Substitutions in a nanobody designed against an XRE family transcriptional regulator

The target is an XRE family transcriptional regulator from Alphaproteobacteria, possibly a single domain of it: MKLREQVGLNIRNLRNSRGLSQEQLALAADLDRSYISEIELAKNSASIDVLERIADALEVDPKELFNERG

The starting nanobody, numbered sequentially rather than by an antibody scheme: QVQLVETGGGSVQAGDSLTLSCAASERIDSFDLMGWYRQVPGKEREPVAALNLETGSTNYADSVEGRFTISRDNAKNTMYLRMSSLKPEDTAVYYCAARSRDSSGRWERYWGQGTQVTVSS

Predicted starting complex, target first:
Amino acid sequence: MKLREQVGLNIRNLRNSRGLSQEQLALAADLDRSYISEIELAKNSASIDVLERIADALEVDPKELFNERG
Amino acid sequence: QVQLVETGGGSVQAGDSLTLSCAASERIDSFDLMGWYRQVPGKEREPVAALNLETGSTNYADSVEGRFTISRDNAKNTMYLRMSSLKPEDTAVYYCAARSRDSSGRWERYWGQGTQVTVSS
Repeated sequence: MKLREQVGLNIRNLRNSRGLSQEQLALAADLDRSYISEIELAKNSASIDVLERIADALEVDPKELFNERG
Repeated sequence: QVQLVETGGGSVQAGDSLTLSCAASERIDSFDLMGWYRQVPGKEREPVAALNLETGSTNYADSVEGRFTISRDNAKNTMYLRMSSLKPEDTAVYYCAARSRDSSGRWERYWGQGTQVTVSS
């Protein structure tokens, strides 16, 4: 699995485990709703700064976004 | 240590307005992002509104778009949530949150204690 795909999958799994919609995660991370969808689908490469904002909104250490498929 | 204190909650009728305040113990322009969340017992906290303190931009959950307005007063170190056209579905404990970097450069998220808003039909 490519890194972009693994990161997208981890974000989706973490978001779902918290009961958050993509809209809610985007709001908590101060990102565009469509951008969250594109990141989860690995259609866009998120910057380090964007990943940090997402990790903060999910209340996880940023390294968890890079974990092998869980 | 950053402290956030919410005030302005209360009981109102459907269609009424309330304004919540979130007073910070530090300058709010030192935060990157502030926002309001709400929680109904037995459910996860959900984001309601966000204020980007670097750009001044605001964003809202679809359920409150057009009814709620987030704003700030830097001189008072206070963020506000003006809630109009309140519905029974808006009944929740409302929390303010802020995000900044700590001394090690990691993101820190701070929460207030919450204020109850109750909307009767």

All structures and changes in binding described here are predictions, not measurements.

Round 1 applies N52A+S57P to CDR2 of the starting design, which serves as the current lead. The binder's Asn52 hydrogen-bonds to Asp30 in a target loop, while Ser57 makes no stable contact. The predicted outcome for engagement of the target is a large loss, and the variant cannot be placed reliably. Alanine cannot form the side-chain hydrogen bond and proline may distort CDR2, but their effects cannot be separated.

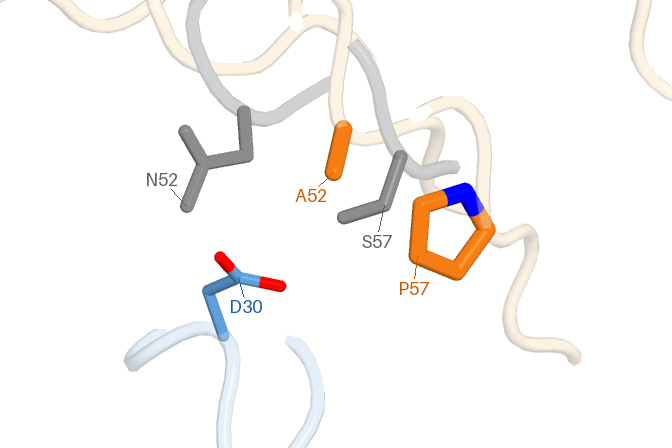
N52A+S57P near Asp30, with old side chains in gray, new ones in orange and target residues in blue. The close-ups each come from a single predicted structure, whose polar contacts are dashed; the description keeps to bonds found in a majority of the models.

Round 2 tests R99K in CDR3. The binder's Arg99 rests against the target's helical Asp56 and forms a salt bridge with it, while lying near the like-charged Arg53. The complex bearing R99K is predicted to be far looser than with the current lead, and its geometry is uncertain. Lysine keeps the charge, so the site probably depends on arginine's reach or its flat guanidinium group, which can donate hydrogen bonds in several directions.

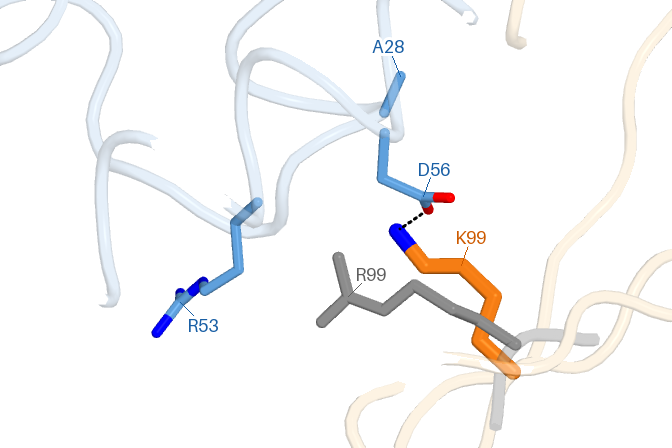
R99K beside the target's Ala28, Arg53 and Asp56.

Round 3 makes R109F, replacing another CDR3 arginine that forms a salt bridge with the target's Asp56. Once R109F is introduced, the modelled interaction weakens sharply, and no dependable binding arrangement emerges. A phenyl ring offers the carboxylate neither a charge nor a hydrogen-bond donor, which may explain the loss.

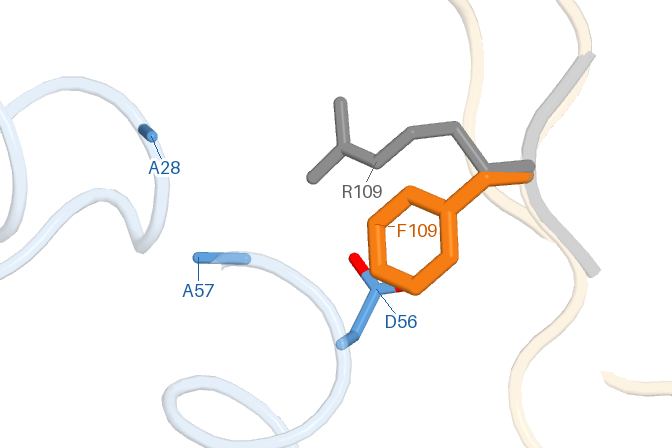
R109F overlaid on the earlier design's pose, with the target's Ala28, Asp56 and Ala57.

Round 4 examines R99L, again removing the binder arginine that lies against Asp56. Against the target, this variant is predicted to perform far worse than the current lead, and its position is unresolved. Leucine is shorter and nonpolar, so hydrophobic contact alone appears unable to replace the guanidinium group.

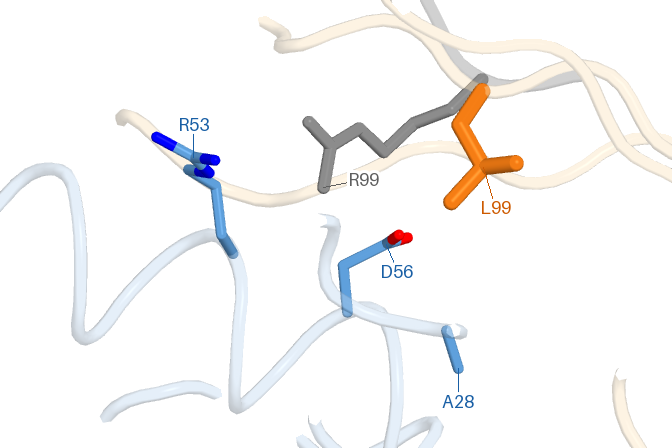
R99L overlaid on the earlier design's pose, with the target's Ala28, Arg53 and Asp56.

Round 5 introduces N59R in CDR2, where the binder's Asn59 hydrogen-bonds to the target's Asp30. The predicted outcome for engagement is an improvement, and the variant becomes the current lead. Arg59 forms salt bridges with Asp30 and Asp32 and lies against Leu27, Asp30 and Leu31. A long cationic side chain plausibly suits this acidic loop because it reaches beyond the asparagine's only partner while its stem covers nonpolar surface.

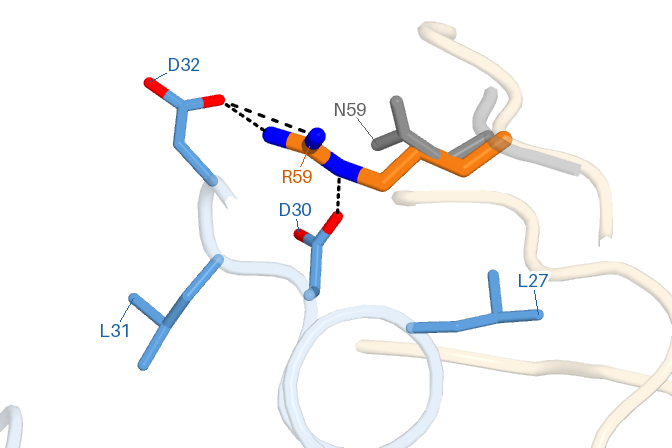
N59R among the target's Leu27, Asp30, Leu31 and Asp32.

Round 6 tests R109D at the binder arginine paired with Asp56. The resulting complex is expected to be much looser than with the current lead, and no convincing model of it is obtained. Reversing the charge removes the salt bridge and probably sets one carboxylate against another.

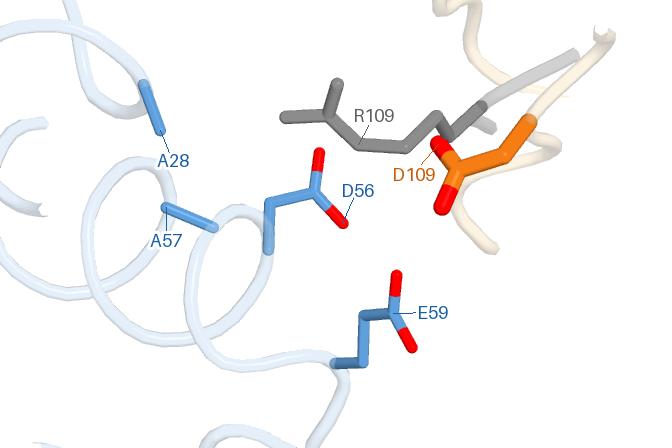
R109D near the target's Ala28, Asp56, Ala57 and Glu59.

Round 7 combines R59E+R99I. In the binder, Arg59 pairs with the target's Asp30 and Asp32, and Arg99 with Asp56. With both substitutions in place, the predicted interaction weakens greatly and has no well-defined geometry. Glutamate would face an acidic loop, and isoleucine, like leucine, has no polar group for Asp56. Either could account for the result.

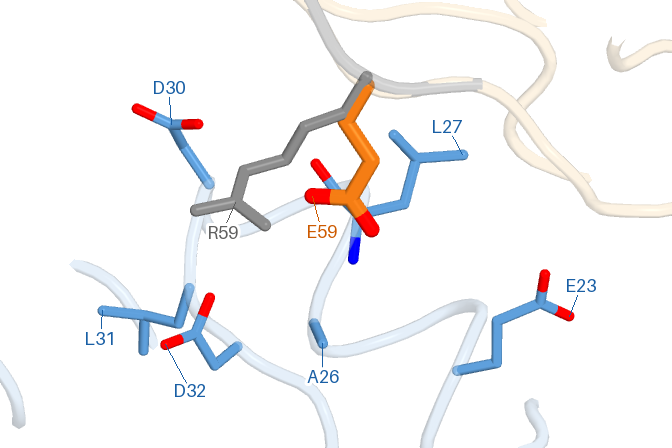
R59E overlaid on the earlier design's pose, with target residues including Leu27, Asp30 and Asp32.

Round 8 makes R59F alone, replacing the binder side chain that spans the target's Leu27, Asp30, Leu31 and Asp32. The variant performs far worse than the current lead in the prediction and cannot be positioned with confidence. Phenylalanine could in principle cover the leucines, so the result suggests that polar contact with the aspartates matters more.

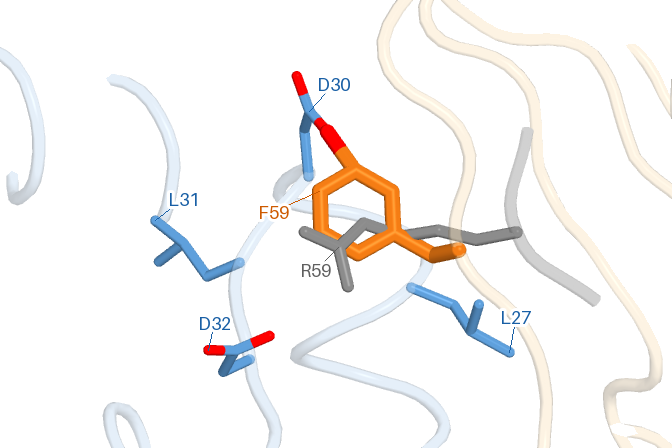
R59F beside the target's Leu27, Asp30, Leu31 and Asp32.

Round 9 applies R59H+R109Y to the binder arginines that engage the Asp30 loop and Asp56, respectively. The computed outcome for engagement is a large loss, with no trustworthy placement on the target. Histidine is shorter and mostly uncharged at neutral pH, and tyrosine is neutral, so both sites probably lose their charge pairing. The share due to each is unknown.

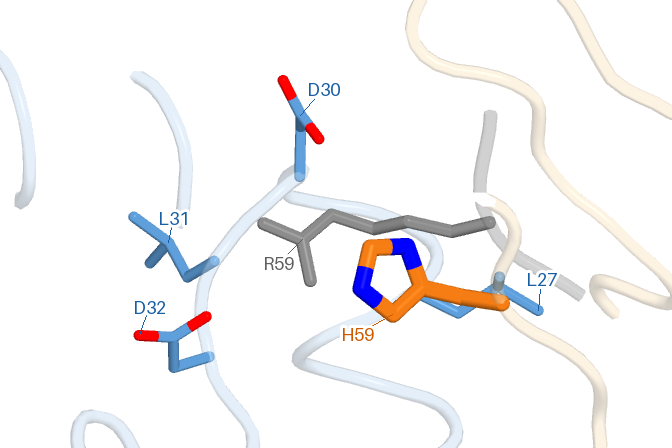
R59H beside the target's Leu27, Asp30, Leu31 and Asp32.

Round 10 tests R59N+S100T, restoring the binder's original residue in place of the arginine paired with Asp30 and Asp32, and altering Ser100 in CDR3, which has no consistent target contact. The complex is predicted to be looser than with the current lead. Asn59 keeps only a hydrogen bond to Asp30, and Thr100 stays out of contact. The reversion is the likelier cause, since it undoes the substitution favored in round 5.

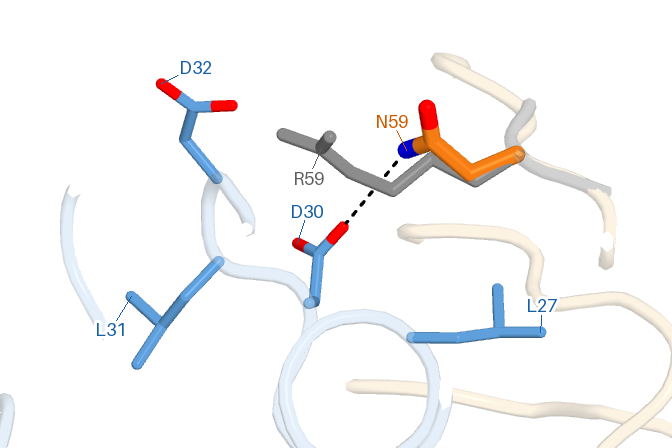
R59N beside the target's Leu27, Asp30, Leu31 and Asp32.

Round 11 examines N52F, replacing the binder's hydrogen bond from Asn52 to the target's Asp30. Once N52F is introduced, the modelled interaction weakens severely, and the binding mode becomes uncertain. The ring cannot donate that bond and may also be too bulky. Loss of the amide is the feature it shares with alanine in round 1.

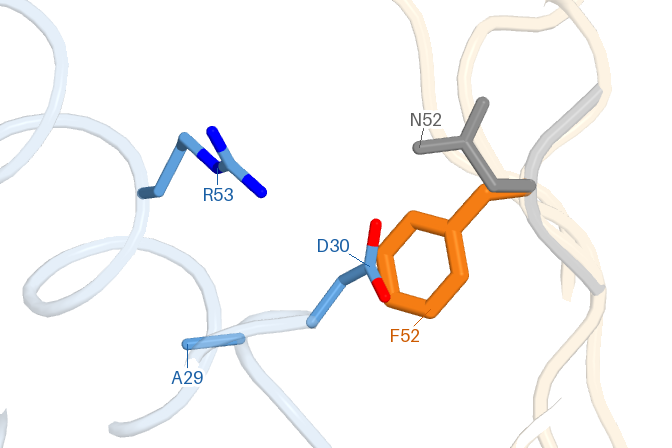
N52F overlaid on the earlier design's pose, with the target's Ala29, Asp30 and Arg53.

Round 12 makes R99D, where the binder's arginine pairs with Asp56 and sits close to Arg53. This variant is predicted to perform much worse than the current lead, with no reliable structure for the complex. An acid might complement the target's Arg53, but any such benefit appears outweighed by losing the guanidinium group and placing negative charge near Asp56.

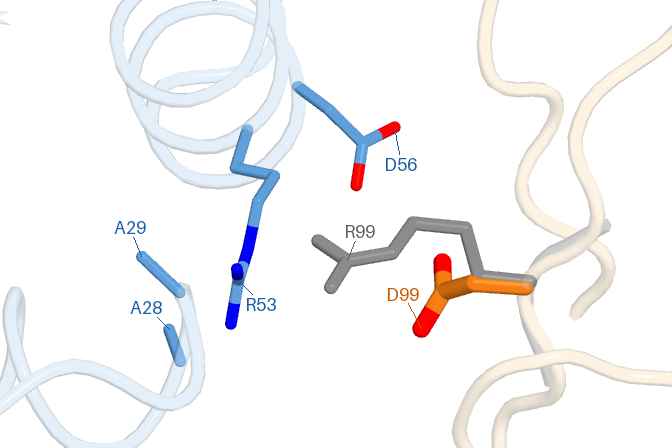
R99D overlaid on the earlier design's pose, with the target's Ala28, Ala29, Arg53 and Asp56.

Round 13 introduces S100G+E108R at CDR3 positions that make no lasting contact with the target. The predicted outcome for engagement is an improvement, and both substitutions pass into the current lead. Gly100 remains out of contact, and Arg108 only grazes Asp56. Elsewhere, the binder's Arg109 gains a hydrogen bond to the backbone of Ala28, while Arg101 loses its salt bridge to Glu52. Glycine may let the loop resettle, and exchanging an acid for a base may suit the acidic surface, but neither substitution is tested alone.

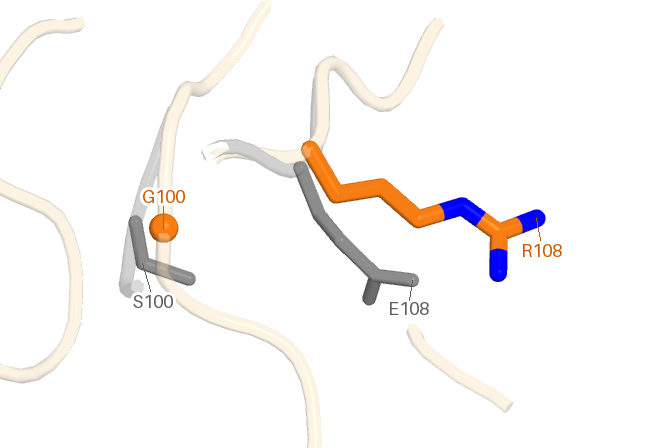
S100G+E108R, with no target residue near enough to be drawn.

Round 14 combines N52G+R99Q, removing the binder's Asn52 hydrogen bond to Asp30 and its Arg99 salt bridge to Asp56. The complex is expected to be far looser than with the current lead. Gly52 scarcely reaches Asp30, and Gln99 makes a neutral hydrogen bond to Asp56. The binder's Arg101 gains salt bridges to Asp49 and Glu52, and Trp107 a backbone hydrogen bond to Glu52, while Arg109 loses its bond to Ala28. The added contacts apparently cannot offset the losses, though neither substitution can be singled out.

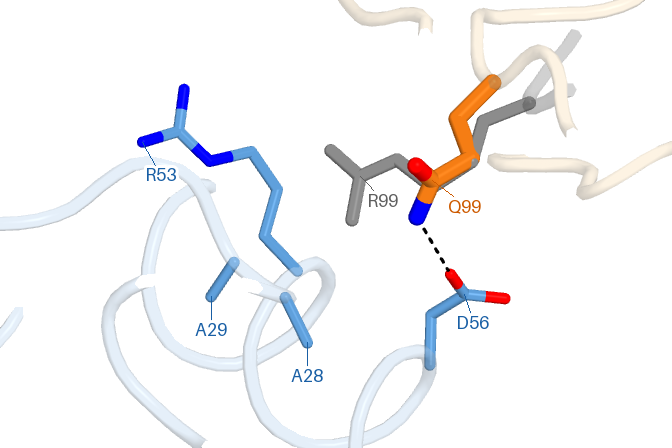
R99Q near the target's Ala28, Ala29, Arg53 and Asp56.

Round 15 tests R101G+R106K in CDR3. The binder's Arg101 has no stable partner in the current lead, and Arg106 forms a salt bridge with Asp61 in a target loop. With this pair introduced, the predicted interaction persists essentially unaltered, and the current lead is retained. Neither new residue holds a target contact. The Asp61 bridge therefore seems dispensable, unless the glycine compensates for its loss.

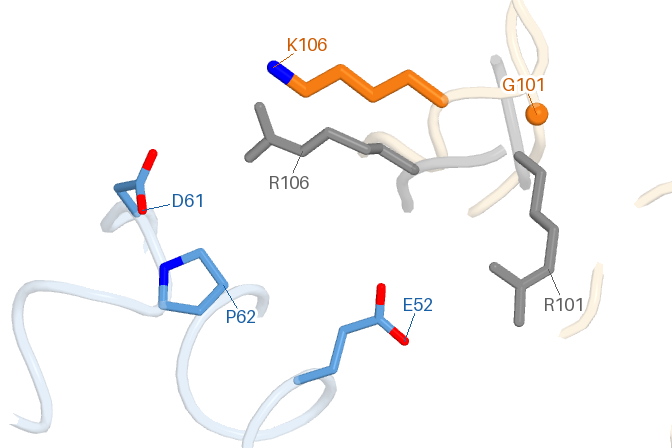
R101G+R106K near the target's Glu52, Asp61 and Pro62.

Round 16 applies L33F+R59N. The binder's Leu33, in CDR1, rests on the target's Asp30, while Arg59 pairs with Asp30 and Asp32 and now hydrogen-bonds to the backbone of Leu31. The variant is predicted to perform far worse than the current lead. Phe33 contacts Ala28 and Asp30, and Asn52 settles against Asp30, but Asn59 only brushes Leu27 and Asp30. Losing the arginine probably contributes. The drop exceeds that of round 10, so the ring may add a cost, although the background also differs.

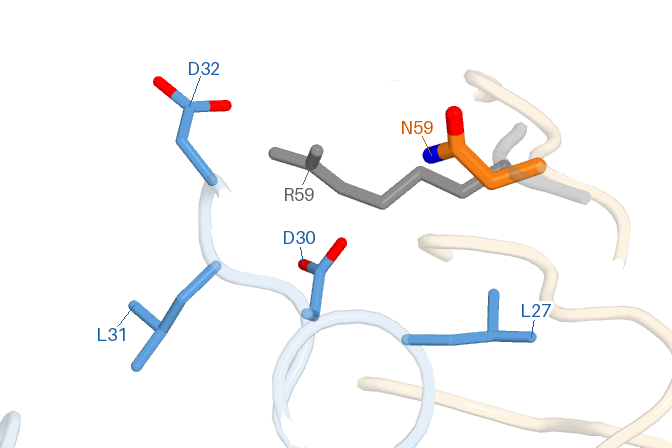
R59N with the target's Leu27, Asp30, Leu31 and Asp32.

Round 17 makes R99Y at the binder arginine bridging to Asp56. The computed outcome for engagement is a large loss. Tyr99 makes only marginal contact with the target's Ala28 and Asp56. Its rigid ring and hydroxyl appear to be a poor substitute for the reach and hydrogen bonding of arginine, in keeping with the other replacements at this position.

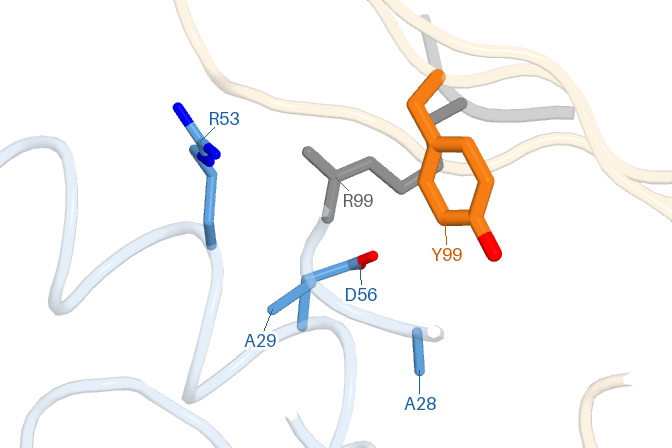
R99Y near the target's Ala28, Ala29, Arg53 and Asp56.

Round 18 examines W107L in CDR3, where the binder's Trp107 lies against the target's helical Glu52. The complex is predicted to be far tighter than with the current lead, and the variant takes its place. Leu107 nestles against Glu52, Arg53 and Asp56. The binder's Arg101 regains its salt bridge to Glu52, and Arg99 trades its Asp56 salt bridge for a hydrogen bond to the backbone of Ala29, while framework Pro47 loses contact with Ala28. The smaller side chain probably fits the nonpolar stems of the helix residues better and lets CDR3 reseat. The shift at Arg99 also suggests that its value extends beyond charge pairing.

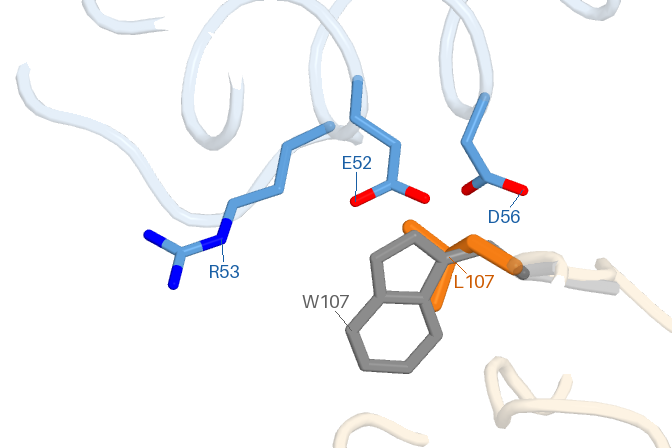
W107L against the target's Glu52, Arg53 and Asp56.

Round 19 tests R109N. The binder's Arg109 lies against Asp56, forms a salt bridge with it and hydrogen-bonds to the backbone of Ala28. Once R109N is introduced, the predicted interaction weakens, and the substitution is not kept. Asn109 hydrogen-bonds to the side chain and backbone of Asp56. The binder's Arg99 returns to its Asp56 salt bridge and releases Ala29, while framework Asp62 gains contact with Glu23 and Glu44 loses contact with Arg18. Asparagine seems to preserve some polar contact but lacks the charge and length to link Asp56 with Ala28.

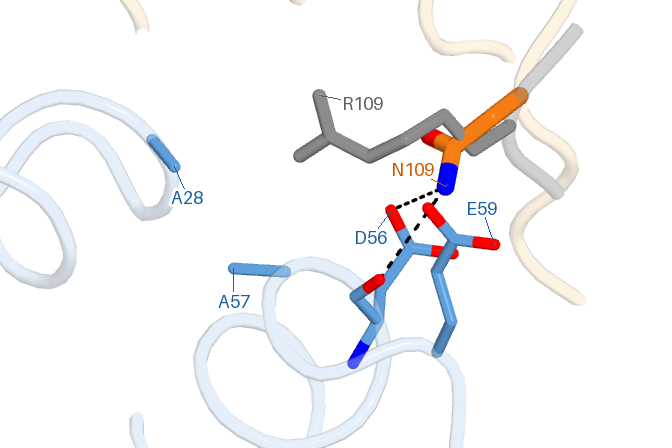
R109N near the target's Ala28, Asp56, Ala57 and Glu59.

The best design overall is that of round 18, carrying N59R+S100G+W107L+E108R. Its interface is modelled with confidence, and it is predicted to bind far better than the starting nanobody.

Its sequence is: QVQLVETGGGSVQAGDSLTLSCAASERIDSFDLMGWYRQVPGKEREPVAALNLETGSTRYADSVEGRFTISRDNAKNTMYLRMSSLKPEDTAVYYCAARGRDSSGRLRRYWGQGTQVTVSS

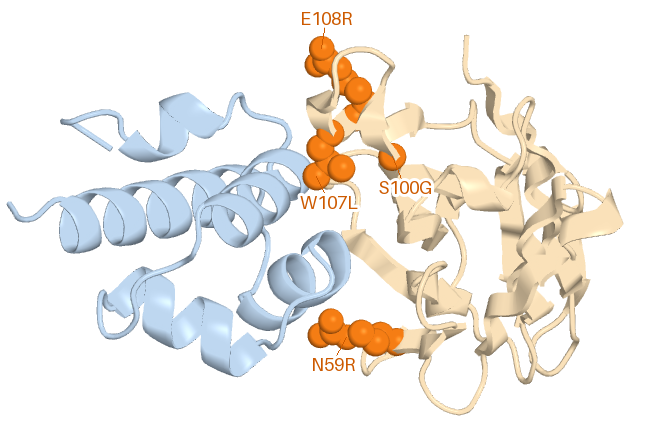
The final complex, with the target in pale blue, the binder in pale orange and side chains that differ from the start as orange spheres.

The predictions favor a binder that meets the target's acidic loop and the helix carrying Asp56 with well-placed hydrogen-bond donors and positive charge. At the loop, binder position 59 does best with arginine, which in the final model pairs with Asp30 and bonds to the Leu31 backbone, supported by the small amide of Asn52. At the helix, arginine is favored at positions 99 and 109, where it contacts Asp56 and reaches the backbones of Ala29 and Ala28, respectively. Position 107 favors compact, nonpolar leucine over tryptophan against Glu52, Arg53 and Asp56. Gly100 and Arg108 are favored as a pair, whereas Arg101 and Arg106 seem less critical, at least before W107L. Framework contacts, including Glu46 with the target's Gln24 and Pro47 with Gln24 and Leu27, complete the interface but are untested.

The predictions disfavor acidic, aromatic or shorter neutral residues at binder positions 59, 99 and 109, loss of the amide at 52, and even lysine at 99.